Q: The target is the cystatin domain of cystatin from Pseudonaja textilis.

Target sequence: GGLSPRSVTDPDVQKAAEFAVQEYNSLSTNAYYYKQLRIVEAQSQVVAGAKYYLTMELMKTKCAKATGKPKVYKEIQNCELPPKAQQEKLTCHFQVWSRPW

Starting binder: MEYRAYKVELKEYEKDGKKRWKLIVTLVDENGNKITKTVPFPDKEVAELFASFAKKVAKKNLPIIPFSRRKSDDGDEPILLGTPEENKKDNN

Predicted starting complex, target first:
């Protein structure tokens, strides 16, 4: 079927967003972690599971990737943000496919 | 963070006697370095949706967040990440 709007507070939407943030940081070549600020919009599509379309705002943090083990979502979200004058939001559109097993 | 899709292939293969589909995406970074990501799918329709998306992004020469697949405790779960620059009004 077509795309269905989803509540950004839906647990399945939040799980997809968490995964997207972790994978974004894992794959990005940026030296710092980017944390989730908010989910701007969420939609889903049923295709042998659920495919999520997420519009998210991310923000560069003070946490450098070169120090220690890779951070997981909760650790990334605990990272401090830079001073307001240095903050720059990044809007991303993610597609996440999940089988609800 | 600045990857673009250079080449997108969708291939059928067999695993444990079952048909599977793999999306093979060659990415290029800002310096011209290429990496290849392979994302397996157990479902042809889903694989085709992601392949169509990746091909569309490649044709438009837009940035793409590389495909990723993580293992879960129950098996492989395919994941696709989208473009980071589809944001507010950078083209006005």
């Amino acid at each position: 079927g077509g795309l269905s709007p989803r509540s950004v507070t839906d647990p399945d939407v939040q799980k997809a967003a968490e995964f997207a943030v972790q994978e974004y940081n894992s794959l990005s070549t940026n030296a710092y972690y980017y944390k989730q600020l908010r989910i701007v919009e969420a939609q889903s599509q049923v295709v042998a599971g659920a495919k999520y379309y997420l519009t998210m705002e991310l923000m560069k943090t003070k946490c450098a990737k070169a120090t220690g083990k890779p951070k997981v979502y909760k650790e990334i979200q605990n990272c401090e943000l830079p001073p307001k004058a240095q903050q720059e939001k990044l809007t991303c559109h993610f597609q996440v496919w999940s089988r609800p097993w | 963070m600045e990857y673009r899709a250079y080449k997108v292939e969708l291939k059928e293969y067999e695993k444990d006697g079952k048909k599977r589909w793999k999306l093979i995406v060659t990415l290029v970074d800002e310096n011209g370095n290429k990496i290849t990501k392979t994302v397996p799918f157990p479902d042809k329709e889903v694989a085709e949706l992601f392949a169509s998306f990746a091909k569309k992004v490649a044709k438009k020469n837009l940035p793409i967040i590389p495909f990723s697949r993580r293992k879960s405790d129950d098996g492989d779960e395919p994941i696709l990440l989208g473009t980071p620059e589809e944001n507010k009004k950078d083209n006005n």

A: All structures and binding outcomes here are predictions from modelled interfaces, not measurements.

Q: The first step is D43->F, at a binder loop residue that rests against target A48. What happens?

A: The modelled interface improves, and this becomes the parent sequence. F43 keeps A48 and reaches target W97, which binder F41 leaves. An aromatic ring probably suits this nonpolar patch better than a charge.

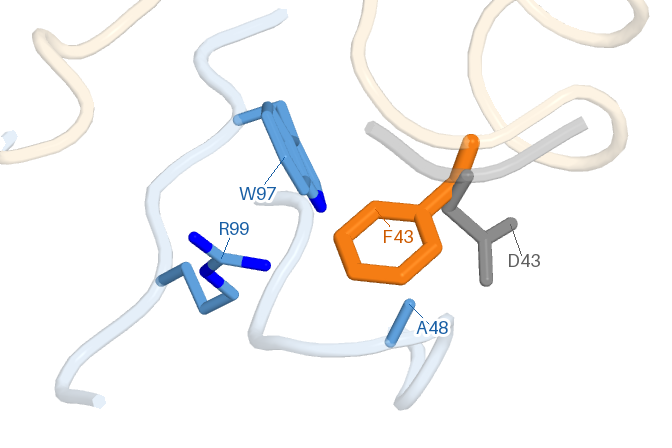
D43->F beside target A48, W97 and R99, with the old side chain gray, the new one orange and target residues blue. These views use one predicted model apiece and draw its polar contacts as dashes; the description keeps to bonds found in a majority of the models.

Q: What about P78->I with T83->A? In the binder's fifth strand, P78 touches target F19, while T83 touches target H93 and hydrogen-bonds to it, backbone to backbone.

A: Together they improve the modelled interface and are kept. I78 still meets F19 and A83 retains the backbone bond, though binder D76 loses a salt bridge to target R99. Isoleucine generally suits strands better than proline, but neither substitution is tested alone.

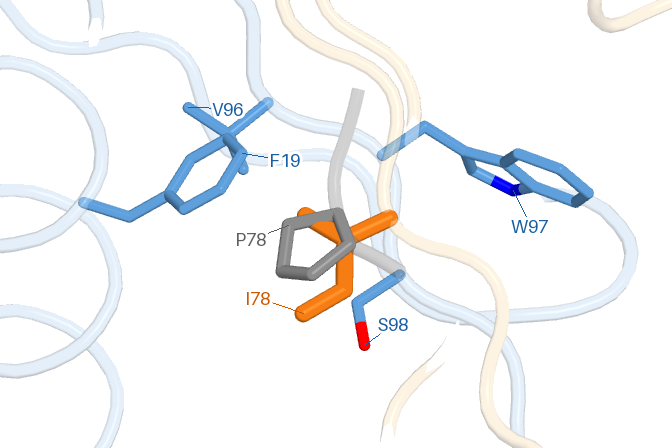
P78->I near target F19, V96, W97 and S98.

Q: And D90->K, at a binder loop position with no lasting target contact?

A: The modelled interface is essentially unchanged, so the parent sequence stays. K90 finds no partner either, and binder E85 loses a hydrogen bond to target H93.

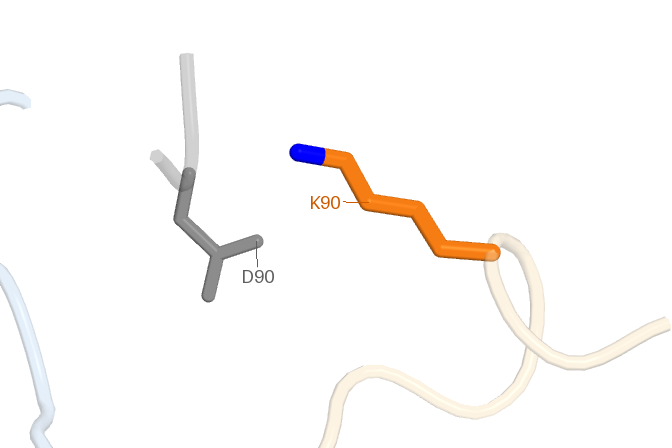
D90->K, with the old binder overlaid on the new pose and no target residue close enough to draw.

Q: Binder E45, in the first helix, lies against target V47. How does E45->T fare?

A: The modelled interface deteriorates, and E45 stays. Threonine only grazes V47, suggesting that glutamate's longer carbon stem supplies the reach.

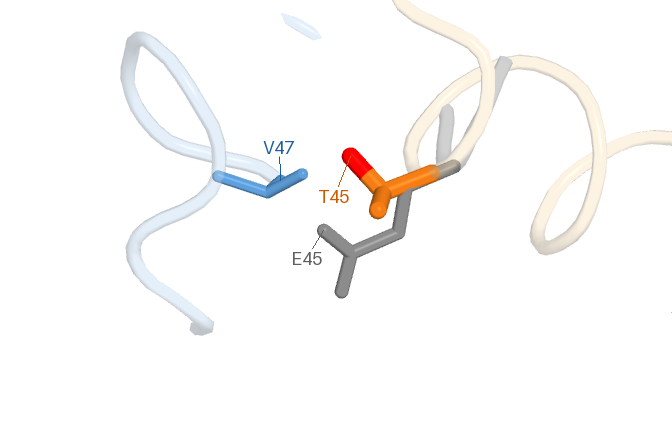
E45->T beside target V47.

Q: Next come F53->M, L80->I, E85->K and K89->R. Helical F53 meets target Q95, and strand residue L80 covers target F19, A20, E23 and F94. In the loop, E85 touches and hydrogen-bonds to target T91 and H93, while K89 has no regular partner.

A: This set is dropped, as the modelled interface deteriorates sharply. M53 adds H93 and R89 stays free. I80 trades A20 and F94 for target V96, and K85 lacks the H93 hydrogen bond. Either loss could matter, but they are not separated.

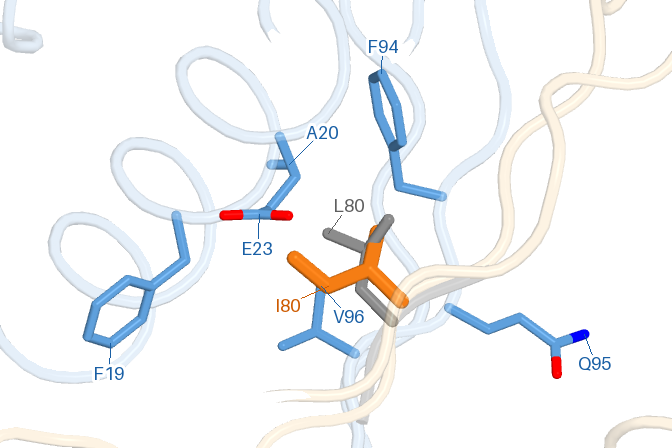
L80->I among target F19, A20, E23, F94, Q95 and V96.

Q: What of F53->I, G82->T, A83->L and D90->I? F53 leans on target Q95, G82 skims target H93 and F94, A83 makes the backbone bond to H93, and D90 is free.

A: They make the modelled interface deteriorate and are discarded. I53 keeps Q95 and I90 reaches target Q87. The H93 backbone bond passes from position 83 to T82, while binder I65, I79 and L80 lose aromatic partners on the target. Bulkier residues may shift the strand, though no single cause is isolated.

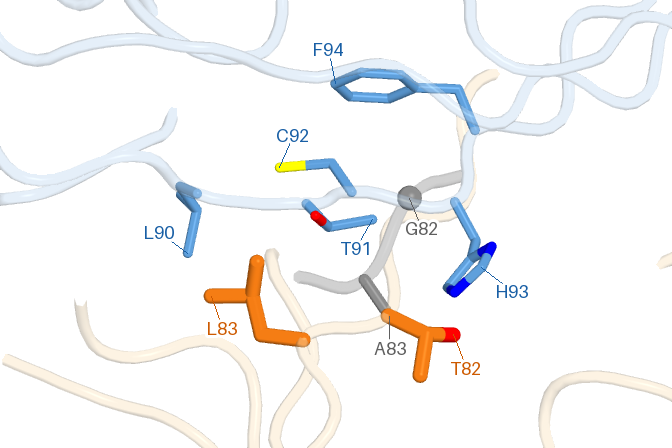
A83->L and G82->T along target L90 through F94.

Q: Binder P84, late in the fifth strand, touches target L90. What does P84->E do?

A: It improves the modelled interface and joins the parent sequence. E84 keeps L90 and also contacts and hydrogen-bonds to target Y24. That polar interaction, impossible for proline's side chain, plausibly outweighs binder I65 losing target F94.

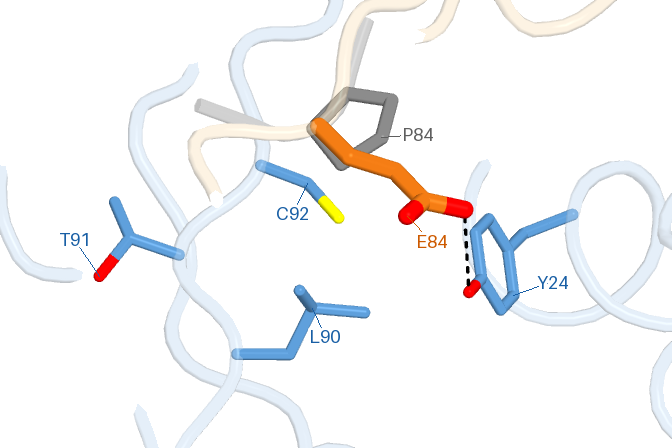
P84->E near target Y24, L90, T91 and C92.

Q: And L80->E, where the binder's leucine sits among target F19, A20, E23, F94 and V96?

A: The modelled interface deteriorates severely, with no reliable placement of the binder, so L80 stays. Burying a negative charge in a largely hydrophobic pocket beside E23 is probably costly.

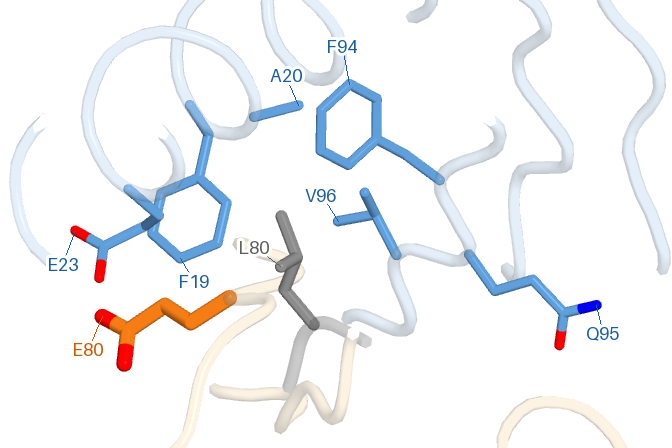
L80->E overlaid on the earlier design's pose, among target F19, A20, E23, F94 and V96.

Q: How about F53->L with I78->V? F53 contacts target H93 and Q95, and I78 contacts target F19.

A: The pair is rejected after a steep deterioration in the modelled interface. The binding arrangement becomes too uncertain to assign contacts. Both side chains shrink and may leave gaps, but either could be responsible.

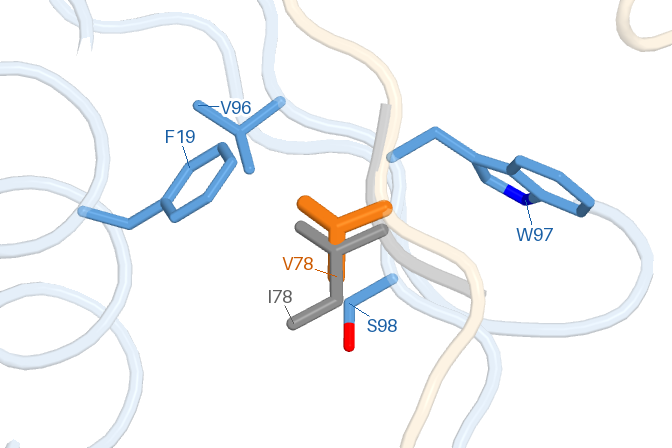
I78->V near target F19, V96, W97 and S98.

Q: D90->K comes up again, now with E84 in the parent sequence. D90 still has no stable partner. What results?

A: This time the modelled interface improves, and K90 is carried forward. It remains unengaged, so contacts explain neither the gain nor the difference from the earlier step.

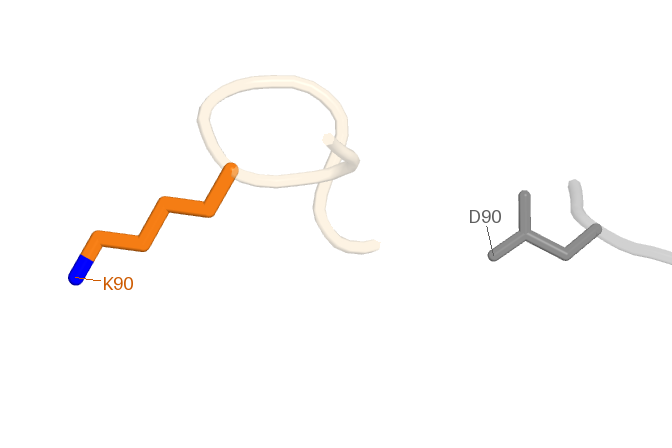
D90->K, with the old binder laid over the new pose and no target residue near enough to show.

Q: Binder F67, in the fourth strand, only brushes target L27. What follows from F67->W?

A: A deterioration of the modelled interface, so F67 remains. Tryptophan gains no firmer contact, while binder I65 loses L27 and E85 no longer rests against target H93. The larger ring may displace its neighbours.

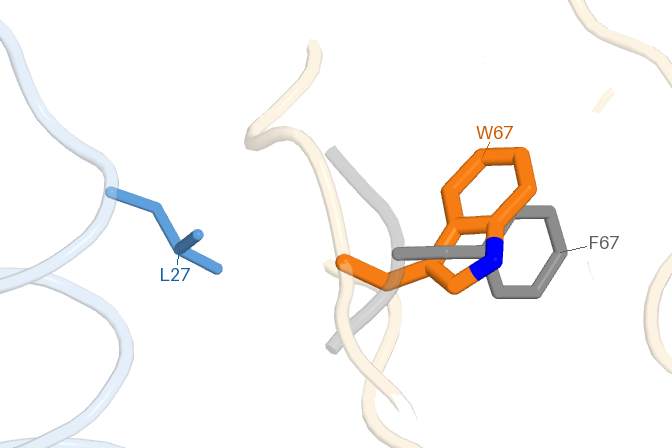
F67->W near target L27.

Q: What about M1->G with P66->R? Terminal M1 touches target T29 and makes a backbone hydrogen bond to it, while strand residue P66 grazes target L27.

A: The modelled interface deteriorates greatly, and neither is kept. G1 scarcely reaches T29. R66 settles against L27, but binder I65 loses target Y24 and L27, and F50 loses target Q95. New contacts from binder E2 and L81 apparently cannot compensate, and the substitutions' separate effects are unknown.

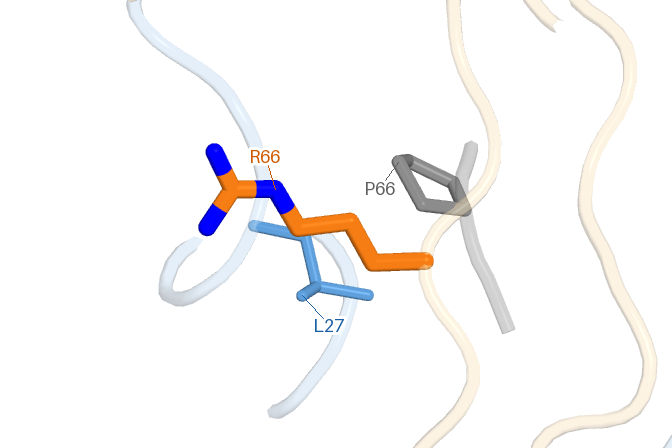
P66->R beside target L27.

Q: Helical binder residue V46 nestles against target V47 and W97. How does V46->E do?

A: Valine stays, because the modelled interface deteriorates drastically and no dependable complex emerges. A carboxylate between these hydrophobic side chains would probably lose water without gaining a partner.

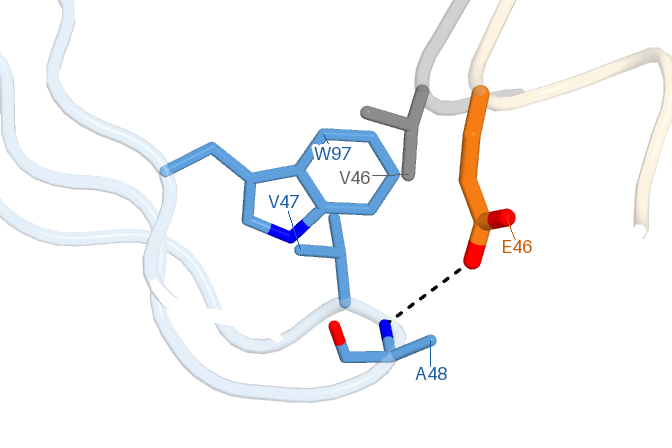
V46->E near target V47, A48 and W97.

Q: Next are F41->I, F50->L, E77->A and L81->M. F41 has no persistent contact, and helical F50 touches target K51, Q95 and W97. E77 and L81 make backbone bonds to target R99 and Q95, respectively.

A: The modelled interface deteriorates heavily, leaving the parent sequence in place. I41 stays free and M81 keeps its bond, but L50 retains only K51 and A77 loses the R99 bond. Binder D76 and L80 also shed contacts. Lost aromatic coverage and strand pairing are plausible causes, neither isolated.

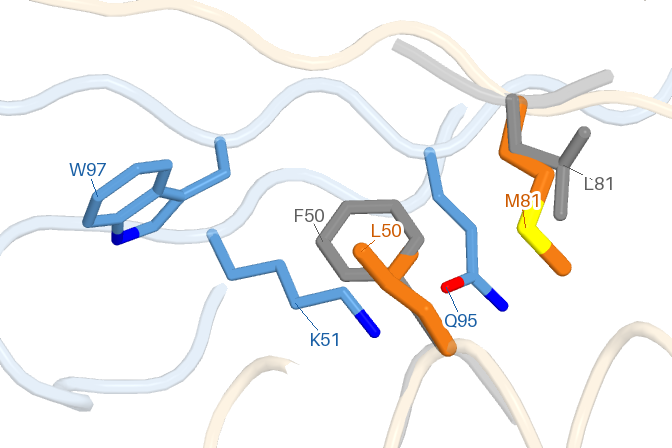
F50->L and L81->M near target K51, Q95 and W97.

Q: And T38->S with D76->G? Strand residue T38 has no regular partner, while D76 touches target R99 and P100 and hydrogen-bonds to the backbone of target W101.

A: Both are adopted, since the modelled interface improves. S38 remains free and G76 largely gives up aspartate's contacts, while binder E77 gains target W97. Glycine might let the strand settle, but with I65 and E85 also losing contacts, the gain has no clear explanation.

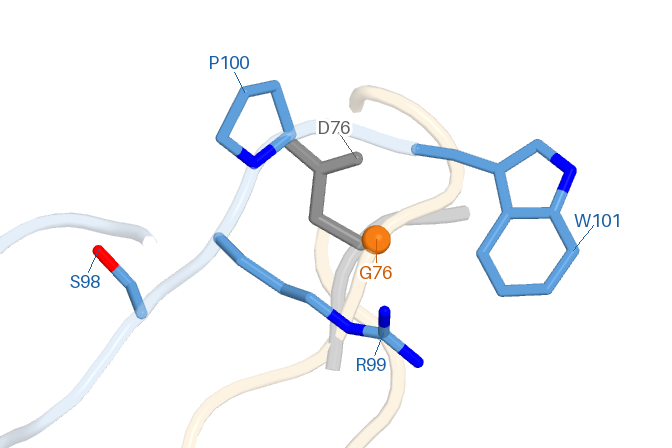
D76->G beside target S98, R99, P100 and W101.

Q: What about K55->R, P66->G, E85->D and N87->K? Helical K55 is unengaged, P66 skims target L27, and loop residue N87 skims target E88. E85 hydrogen-bonds to target H93 and the backbone of target T91.

A: The modelled interface improves, and all enter the parent sequence. D85 keeps both bonds and also rests against H93. R55 stays free, G66 grazes L27, and K87 grazes target L90. Binder F53, I65 and L80 pick up target H93, L27 and E23, respectively, suggesting a closer fit that cannot be credited to one substitution.

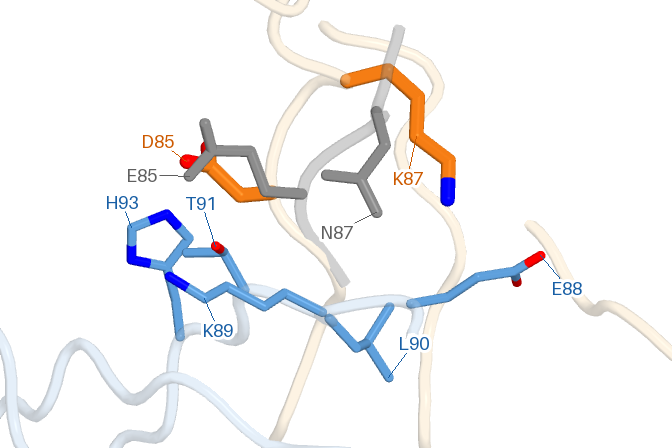
E85->D and N87->K near target E88, L90, T91 and H93.

Q: Binder loop residue D74 lightly brushes target P100. What does D74->W bring?

A: The modelled interface deteriorates, so D74 is retained. W74 reaches target K15 and S98, so the new contacts do not explain the decline.

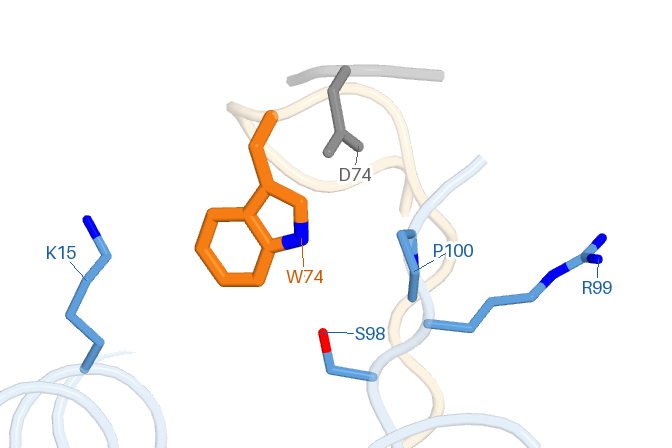
D74->W near target K15, S98, R99 and P100.

Q: And G66->W, where the binder's glycine sits at the fringe of target L27?

A: It is discarded, as the modelled interface deteriorates. Tryptophan also only skims L27, and binder L80 loses target E23. Together with the arginine variant, this hints that bulk is unhelpful here.

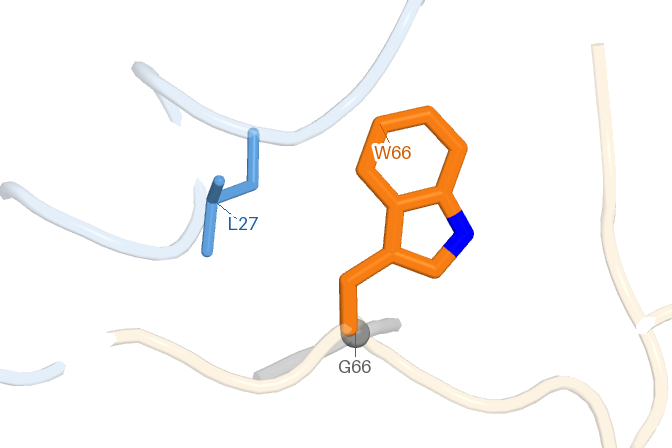
G66->W near target L27.

Q: Which design is best overall?

A: The parent sequence formed by adding K55->R, P66->G, E85->D and N87->K. It also carries T38->S, D43->F, D76->G, P78->I, T83->A, P84->E and D90->K. Its modelled interface is confidently predicted and greatly improved over the start.

Final binder: MEYRAYKVELKEYEKDGKKRWKLIVTLVDENGNKITKSVPFPFKEVAELFASFARKVAKKNLPIIGFSRRKSDDGGEIILLGAEDEKKKKNN

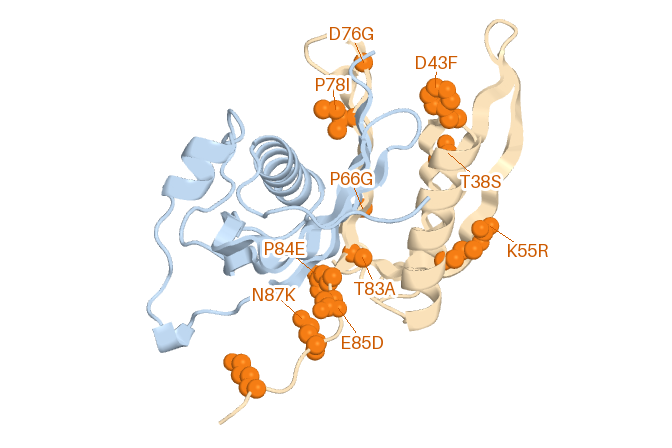
The whole final complex, with the target pale blue, the binder pale orange and side chains that differ from the start as orange spheres.

Q: What does this target want from a binder?

A: The predictions favor a paired strand flanked by hydrophobic side chains. Binder E77, I79, L81, A83 and D85 make backbone bonds to target R99, W97, Q95, H93 and T91, respectively. Leucine at binder position 80 fills the pocket around target F19 and F94, with I78 and I65 covering nearby nonpolar surface.

Around target V47 and W97, they favor aromatic F43, compact hydrophobic V46 and the reach of E45. Binder F50 and F53 cover target Q95, though their replacements appear only in combinations.

Polar groups suit the edges: binder S68 and R70 engage target E23, and D85 hydrogen-bonds to target H93. Glutamate is favored over proline at 84, although its hydrogen bond to target Y24 does not persist in the final model.

The predictions argue against negative charge at binder positions 46 and 80, a shortened side chain like threonine at 45, and tryptophan at 66, 67 or 74.